# Interface replacements in a minibinder against a LytTR-type protein

The target was an HTH LytTR-type domain-containing protein from Bacteroidota. Its site consisted mainly of strands and loops bearing aliphatic, aromatic and basic side chains.

Target sequence: MRTHTNQMPNASKIAYPYLFEKCPPELADKPKYNVTIPTGDILFIEAQVNYSVIYQHHKPAKVFSITIKNLLPRLEAKANHFIRVHKAYIINIHYVAEYTNKFIILKSGKSIPISKRRWKEVNNALSTFGFYVKAA

Starting 85-residue minibinder: MEELMERLVRRYLAHLRLARGIRDPAELARVLASMREVALEAIAQYPSSAEDILENHAHVADNVLDDYRRRMAGGEEEEEDEDEE

Here is the predicted structure of the unmutated complex.
């Protein structure tokens, strides 16, 4: 269902809340670091050990020394369209094109695995947003 | 462009993972230099984001150095606590 970028959320056109309202304590002793990330810019988040990689729409990815386990509650406090689909991935439902019983397919074409144990939760959330599971 | 960004991130993270096991400071310096080179490559693709990219690399590099100092001073290894399938 992709049309073009004008229909995707854009922080400059839609007032999305920021992931961090202020510099999180985990980053507070670092040099002046811009932690401003509008939730609408987030495509998906990937876990890498104790780091999180935040992939953004039309912006470079950012790496933070915060685990996705600790990051998820902050996202959930700000928006209802983020879901952890796998031990290593949080996705933004707004950028989902379709899904199967094993994979989320993002609008970019990227495939992200769904954990077996998370399947029911993921399926329920995506169904609530109007998606139907596709046959693999 | 998204595919290129993912390739750059994968290269960056491969170095980051190597850094976590390094005890030789000269080897660590070489890995940090390699990470900086990836950051410079990302700037070539996103020139208007140069300041953000350099700031993010500085954050990661500081964390790598802090972790290295803790490992050398304490000699400890911590296991990762969370694992899901």
């Amino acid at each position: 269902m992709r049309t073009h970028t004008n229909q995707m959320p854009n922080a400059s056109k839609i007032a999305y809340p920021y992931l961090f309202e202020k510099c999180p304590p985990e980053l507070a002793d670092k040099p002046k670091y811009n932690v401003t990330i509008p939730t609408g810019d987030i495509l998906f988040i990937e876990a890498q050990v104790n780091y999180s990689v935040i992939y953004q729409h039309h912006k470079p990815a950012k790496v933070f020394s915060i685990t996705i386990k600790n990051l998820l509650p902050r996202l959930e406090a700000k928006a209802n369209h983020f879901i952890r689909v796998h031990k290593a991935y949080i996705i933004n439902i707004h950028y989902v094109a379709e899904y199967t019983n094993k994979f989320i397919i993002l609008k970019s074409g990227k495939s992200i695995p769904i954990s077996k144990r998370r399947w029911k939760e993921v399926n329920n959330a995506l169904s609530t947003f109007g998606f139907y599971v596709k046959a693999a | 462009m998204e595919e290129l960004m993912e390739r750059l991130v994968r290269r960056y993270l491969a170095h980051l993972r190597l850094a976590r096991g390094i005890r030789d400071p000269a080897e660590l310096a070489r890995v940090l230099a390699s990470m900086r080179e990836v950051a410079l490559e990302a700037i070539a693709q996103y020139p208007s984001s140069a300041e953000d990219i350099l700031e993010n690399h500085a954050h990661v590099a500081d964390n790598v150095l802090d972790d290295y100092r803790r490992r050398m001073a304490g000699g400890e290894e911590e296991e990762e606590d969370e694992d899901e399938e």

All structures and changes in binding came from computation, not from experiment.

## Y46G/D52I/E55F

Y46G/D52I/E55F greatly underperformed the starting design in silico. Binder Y46 had rested on target K59 and P60, and E55 on target Y33, while D52 had grazed target K62. The variant could not be placed reliably, so losing the Y46 ring was only one possible cause.

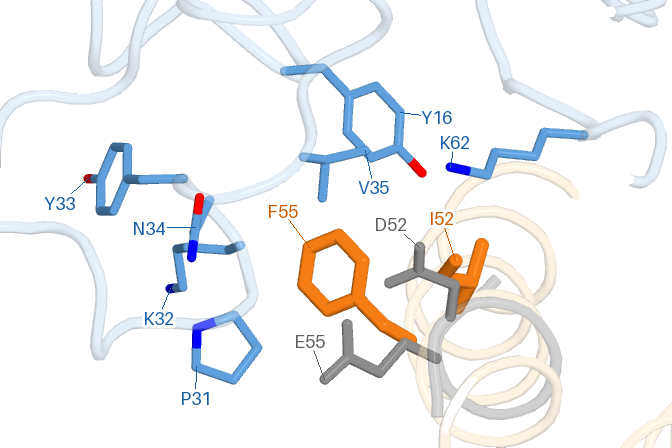
E55F and D52I are shown near target Y33 and K62, with old side chains gray, new ones orange and target residues blue. Here and below, any dashes link polar atoms that lie close in one sampled model; only those that persist from model to model count as bonds in the text.

## E2N/L16F/E84Y

By the model, E2N/L16F/E84Y was far less likely to bind than the start. No dependable complex emerged. Binder E2 had been peripheral, but L16 had contacted target Y51, and E84 had formed salt bridges with target R117 and R118 that tyrosine could not reproduce.

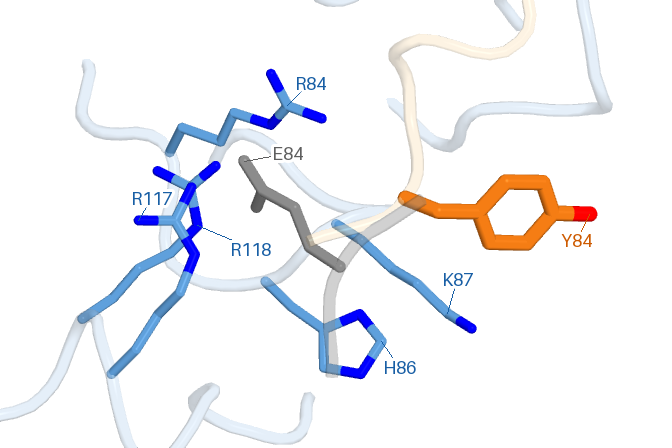
E84Y is shown with target K87, R117 and R118.

## V9Q/L16Y/D83S

V9Q/L16Y/D83S underperformed the start by a wide margin in silico. Its placement was uncertain. Binder V9 had lain against target V53 and Y55, and L16 against target Y51, while D83 had lacked a steady partner. Polar glutamine may have suited that hydrophobic patch poorly.

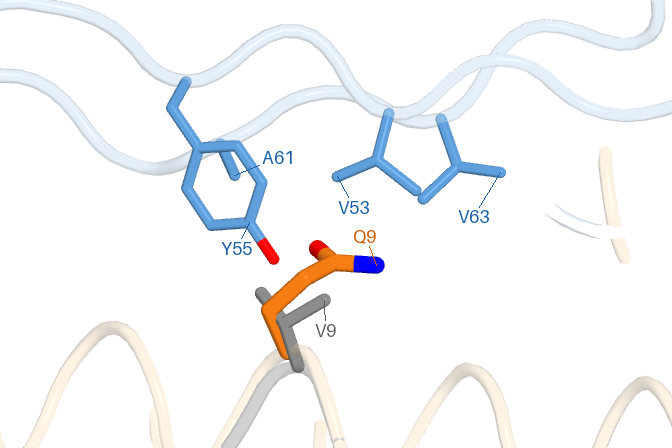
V9Q is overlaid on the earlier pose beside target V53 and Y55.

## L13H/E84S/E85D

The model rated L13H/E84S/E85D much less likely to bind than the start and gave no reliable arrangement. The replacements removed a leucine touching target Q48 and V53 and a charge paired with target R117 and R118; either loss could have mattered. Binder E85 had made only marginal contact.

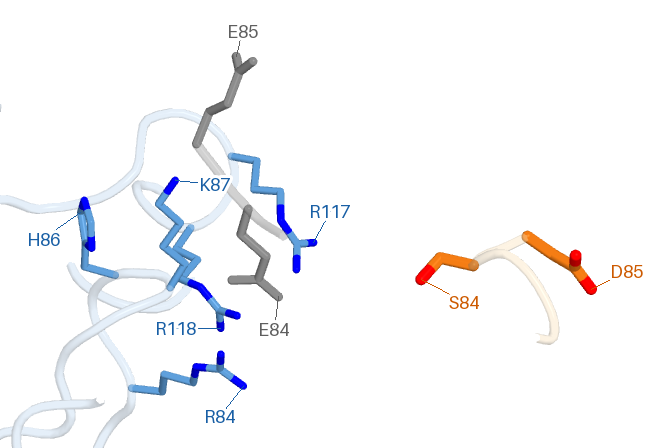
E84S and E85D are overlaid on the earlier pose near target K87, R117 and R118.

## L16F/E80D/E84T

In silico, L16F/E80D/E84T heavily underperformed the start. Binder F16 still met target Y51 and position 80 stayed free, but T84 lost the glutamate's salt bridges. The binder shifted, gaining contact with target V63 and Y33 but losing hydrogen bonds to target N50 and Y51. The polar losses plausibly outweighed the new packing.

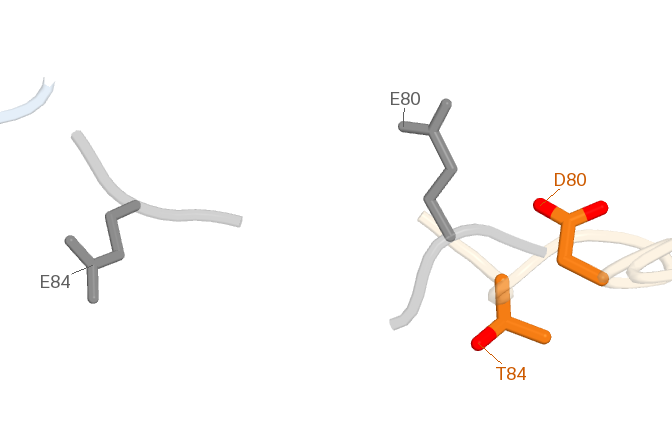
E84T and E80D are shown with the old binder superimposed on the new pose.

## V9S/L16D/I53S

V9S/L16D/I53S left the design far less likely to bind, by the model. Binder S9 kept target Y55 but lost V53, and S53 no longer reached target P60. Binder M5 and L13 also lost packing. A new hydrogen bond from D16 to target Y51 apparently could not repay the lost hydrophobic surface.

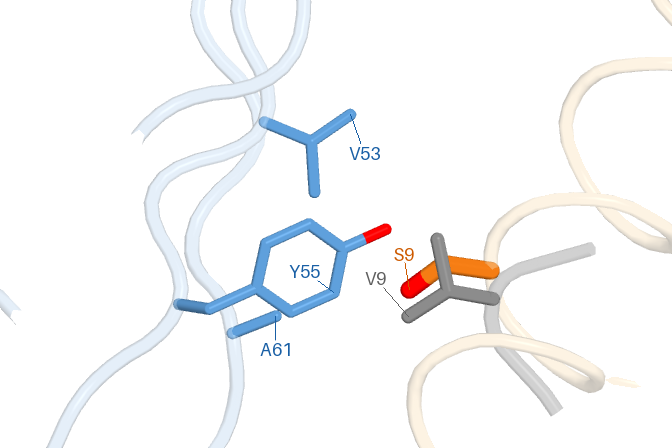
V9S is shown with target V53, Y55 and A61.

## V9M/R20Y/Y46W

V9M/R20Y/Y46W markedly underperformed the start in silico. Binder M9 exchanged target Y55 for A61 and V63, while W46 only brushed target P60. Binder Y20 hydrogen-bonded to target Y51 rather than N50, and binder N63 lost its own bond to Y51. The new side chains seemed to redirect contacts rather than reinforce them.

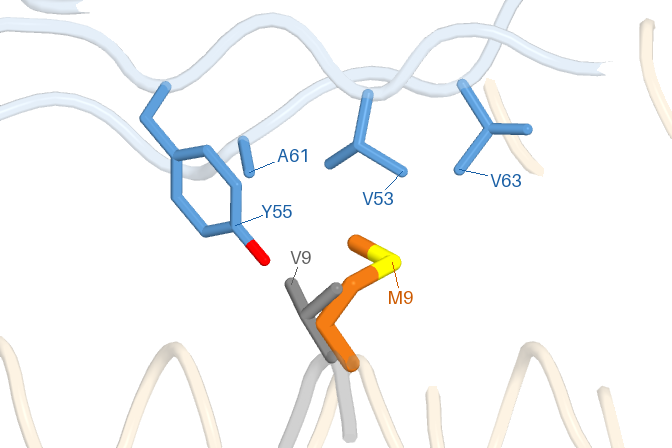
V9M is shown among target V53, Y55, A61 and V63.

## Y46F/N56E/H59Y

With Y46F/N56E/H59Y, binding was much less likely than for the start, by the model, and no trustworthy pose resulted. Binder N56 and H59 had hydrogen-bonded to the target backbone at V63 and S65, respectively. Such bonds need precise geometry, which the replacements may have disrupted; Y46F also removed a hydroxyl from the ring contacting target K59 and P60.

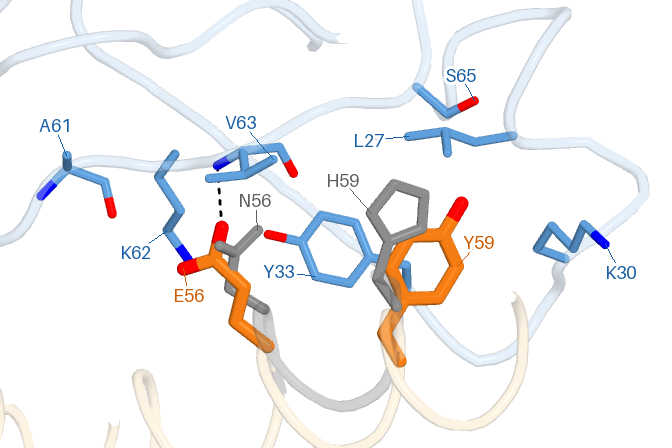
H59Y and N56E are shown near target Y33, K62, V63 and S65.

## S49I/N56D/E84W

S49I/N56D/E84W severely underperformed the start in silico. The complex was unresolved, leaving the effect of isoleucine beside target P60 unknown. Aspartate could not donate the hydrogen bond that asparagine offered the target V63 backbone, and tryptophan could not form salt bridges, both plausible costs.

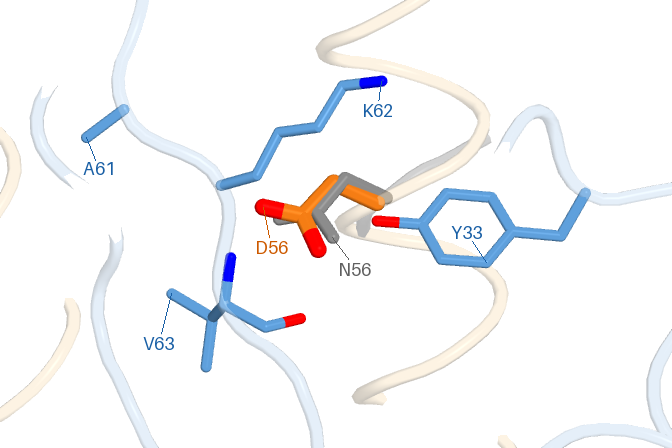
N56D is overlaid on the earlier pose beside target K62 and V63.

## S49Y/H59Q/E80K

S49Y/H59Q/E80K outperformed the start in silico and became the best design so far. Binder Y49 covered target K59 and P60, where serine had reached only P60. Binder Q59 gave up the histidine's aromatic packing and hydrogen-bonded to the target backbone at V63 instead of S65, while K80 merely skimmed target V49. Broader loop coverage may have helped, although no replacement was tested alone.

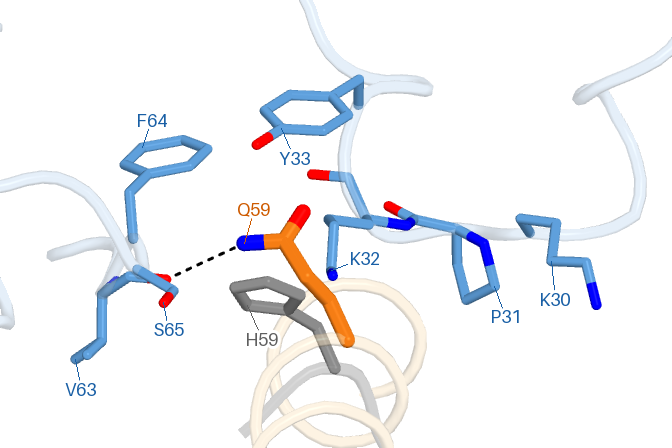
H59Q is shown with target Y33, V63, F64 and S65.

## N63D/D83N/E85D

By the model, N63D/D83N/E85D was about as likely to bind as the best design so far, and it was not kept. Binder D63 preserved hydrogen bonds to target Y51 and S65. Binder N83 traded a salt bridge with target R84 for contact with A47 and the V49 backbone, while binder D85 paired with target R84 instead of R118. These exchanges may have cancelled out.

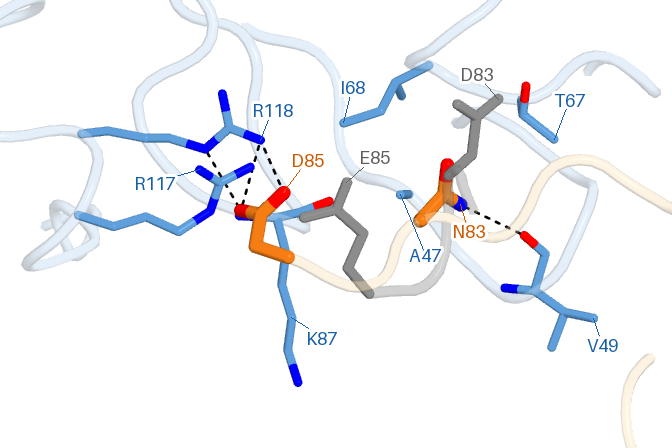
D83N and E85D are shown near target A47, V49, K87 and R118.

## M5G/Y12Q/E85Y

M5G/Y12Q/E85Y greatly underperformed the best design so far in silico. Binder G5 surrendered most of the methionine's packing against target Y55, P60 and A61, Q12 scarcely reached target V63, and Y85 lost target K87 and R118. The binder moved, and new contacts through its L4 apparently did not compensate.

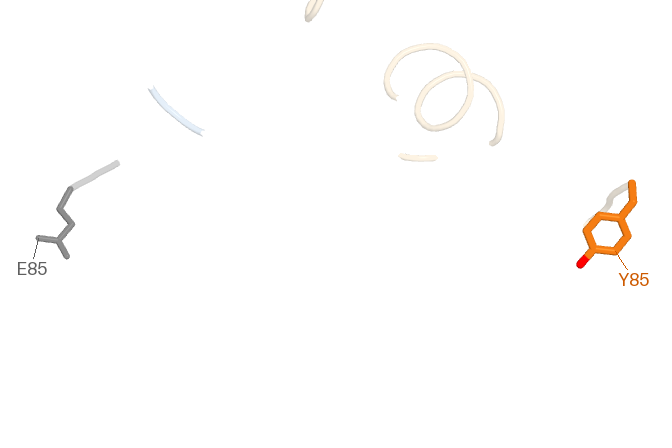
E85Y is shown with the old binder superimposed on the new pose.

## M1S/D67R/D83N

M1S/D67R/D83N was more likely to bind, by the model, and took over as the best design so far. Binder position 1 stayed free, while R67 gained contact with target N50 in a shifted pose. Binder N83 left target R84, settled against A47 and T67, and hydrogen-bonded to the target backbone at V49, Y51 and I68. An amide both donates and accepts hydrogen bonds, which may have anchored the tail. However, D83N had brought no net gain alongside N63D/E85D, so the accompanying replacements probably mattered.

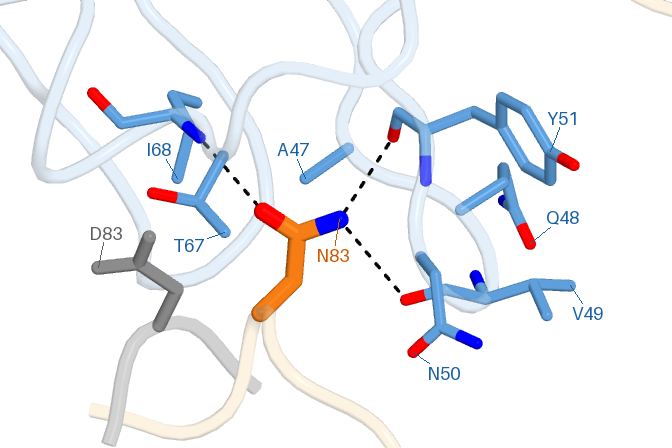
D83N is shown among target A47, V49, Y51, T67 and I68.

## Y46F/K80E/N83D

In silico, Y46F/K80E/N83D underperformed the best design so far. Binder F46 retained target P60 but lost K59, and E80 had no steady partner. As the pose shifted, binder D83 abandoned the backbone hydrogen bonds and paired again with target R84. This was consistent with a useful role for N83, without isolating it.

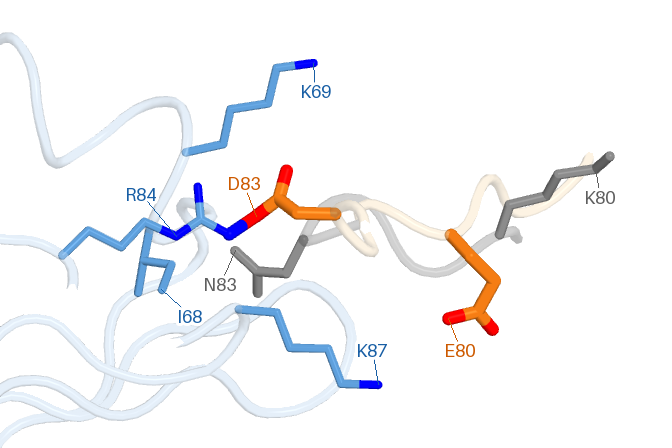
N83D and K80E are shown near target I68, R84 and K87, with the old binder superimposed on the new pose.

## V9L/E82I/E85L

V9L/E82I/E85L roughly matched the best design so far in silico and was not carried forward. Binder L9 preserved packing against target V53 and Y55. Binder I82 contacted target V49 and N50 but lost a hydrogen bond, and L85 lost the salt bridge to target R118. In the shifted pose, binder R10 paired with target E46, possibly offsetting those losses.

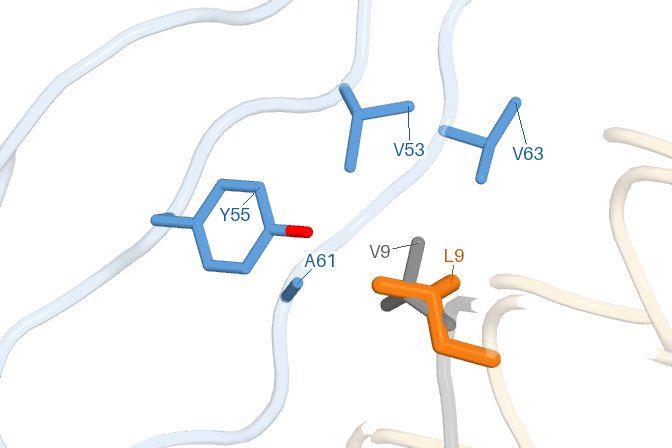
V9L is shown beside target V53 and Y55.

## R20M/D62P/D81S

The model found R20M/D62P/D81S far less likely to bind than the best design so far and could not position it reliably. Binder R20 and D81 had both touched target V49, and D62 had hydrogen-bonded to target Y33. Proline could not supply that side-chain bond and may also have distorted the binder's third helix.

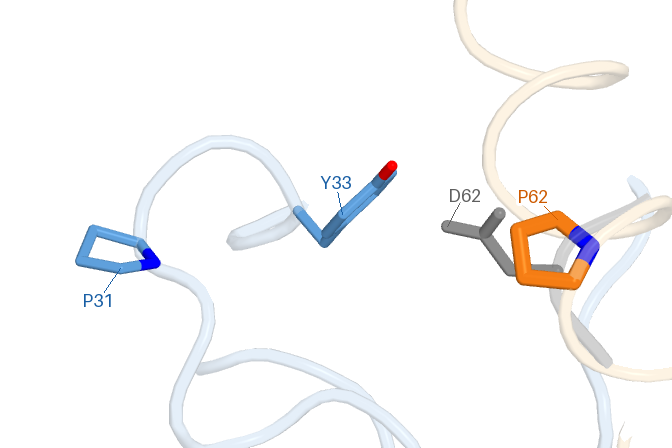
D62P is shown with target P31 and Y33.

## M1S/S49Y/H59Q/D67R/E80K/D83N

The best design overall combined S49Y/H59Q/E80K with M1S/D67R/D83N. It outperformed the start in silico, and its interface was predicted with confidence.

Final sequence: SEELMERLVRRYLAHLRLARGIRDPAELARVLASMREVALEAIAQYPSYAEDILENHAQVADNVLDRYRRRMAGGEEEEKDENEE

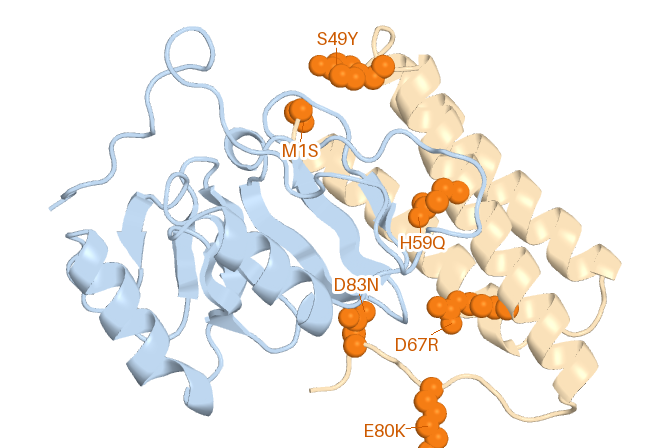
The final complex is shown with the target pale blue, the binder pale orange and side chains differing from the start as orange spheres.

## What the predictions favored

Because replacements always came in groups, these preferences were inferred. On the binder's first helix, the predictions favored hydrophobic side chains at 5, 9, 12, 13 and 16, covering target Y51, V53, Y55, P60, A61 and V63. Valine or leucine appeared suitable at binder position 9, and tyrosines at 46 and 49 covered target K59 and P60.

On the third helix, the favored design used amides at 56 and 59 to engage the target V63 backbone, a hydrogen-bonding side chain at 63 for target Y51, and R67 against target N50. In its tail, N83 engaged the target backbone and an acidic end met target R118, although binder E85 was dispensable in one combination.

The predictions disfavored combinations that made the hydrophobic face smaller or more polar, put an acid at binder position 56, replaced binder Y46, removed the starting design's E84 charge, or introduced proline into the third helix.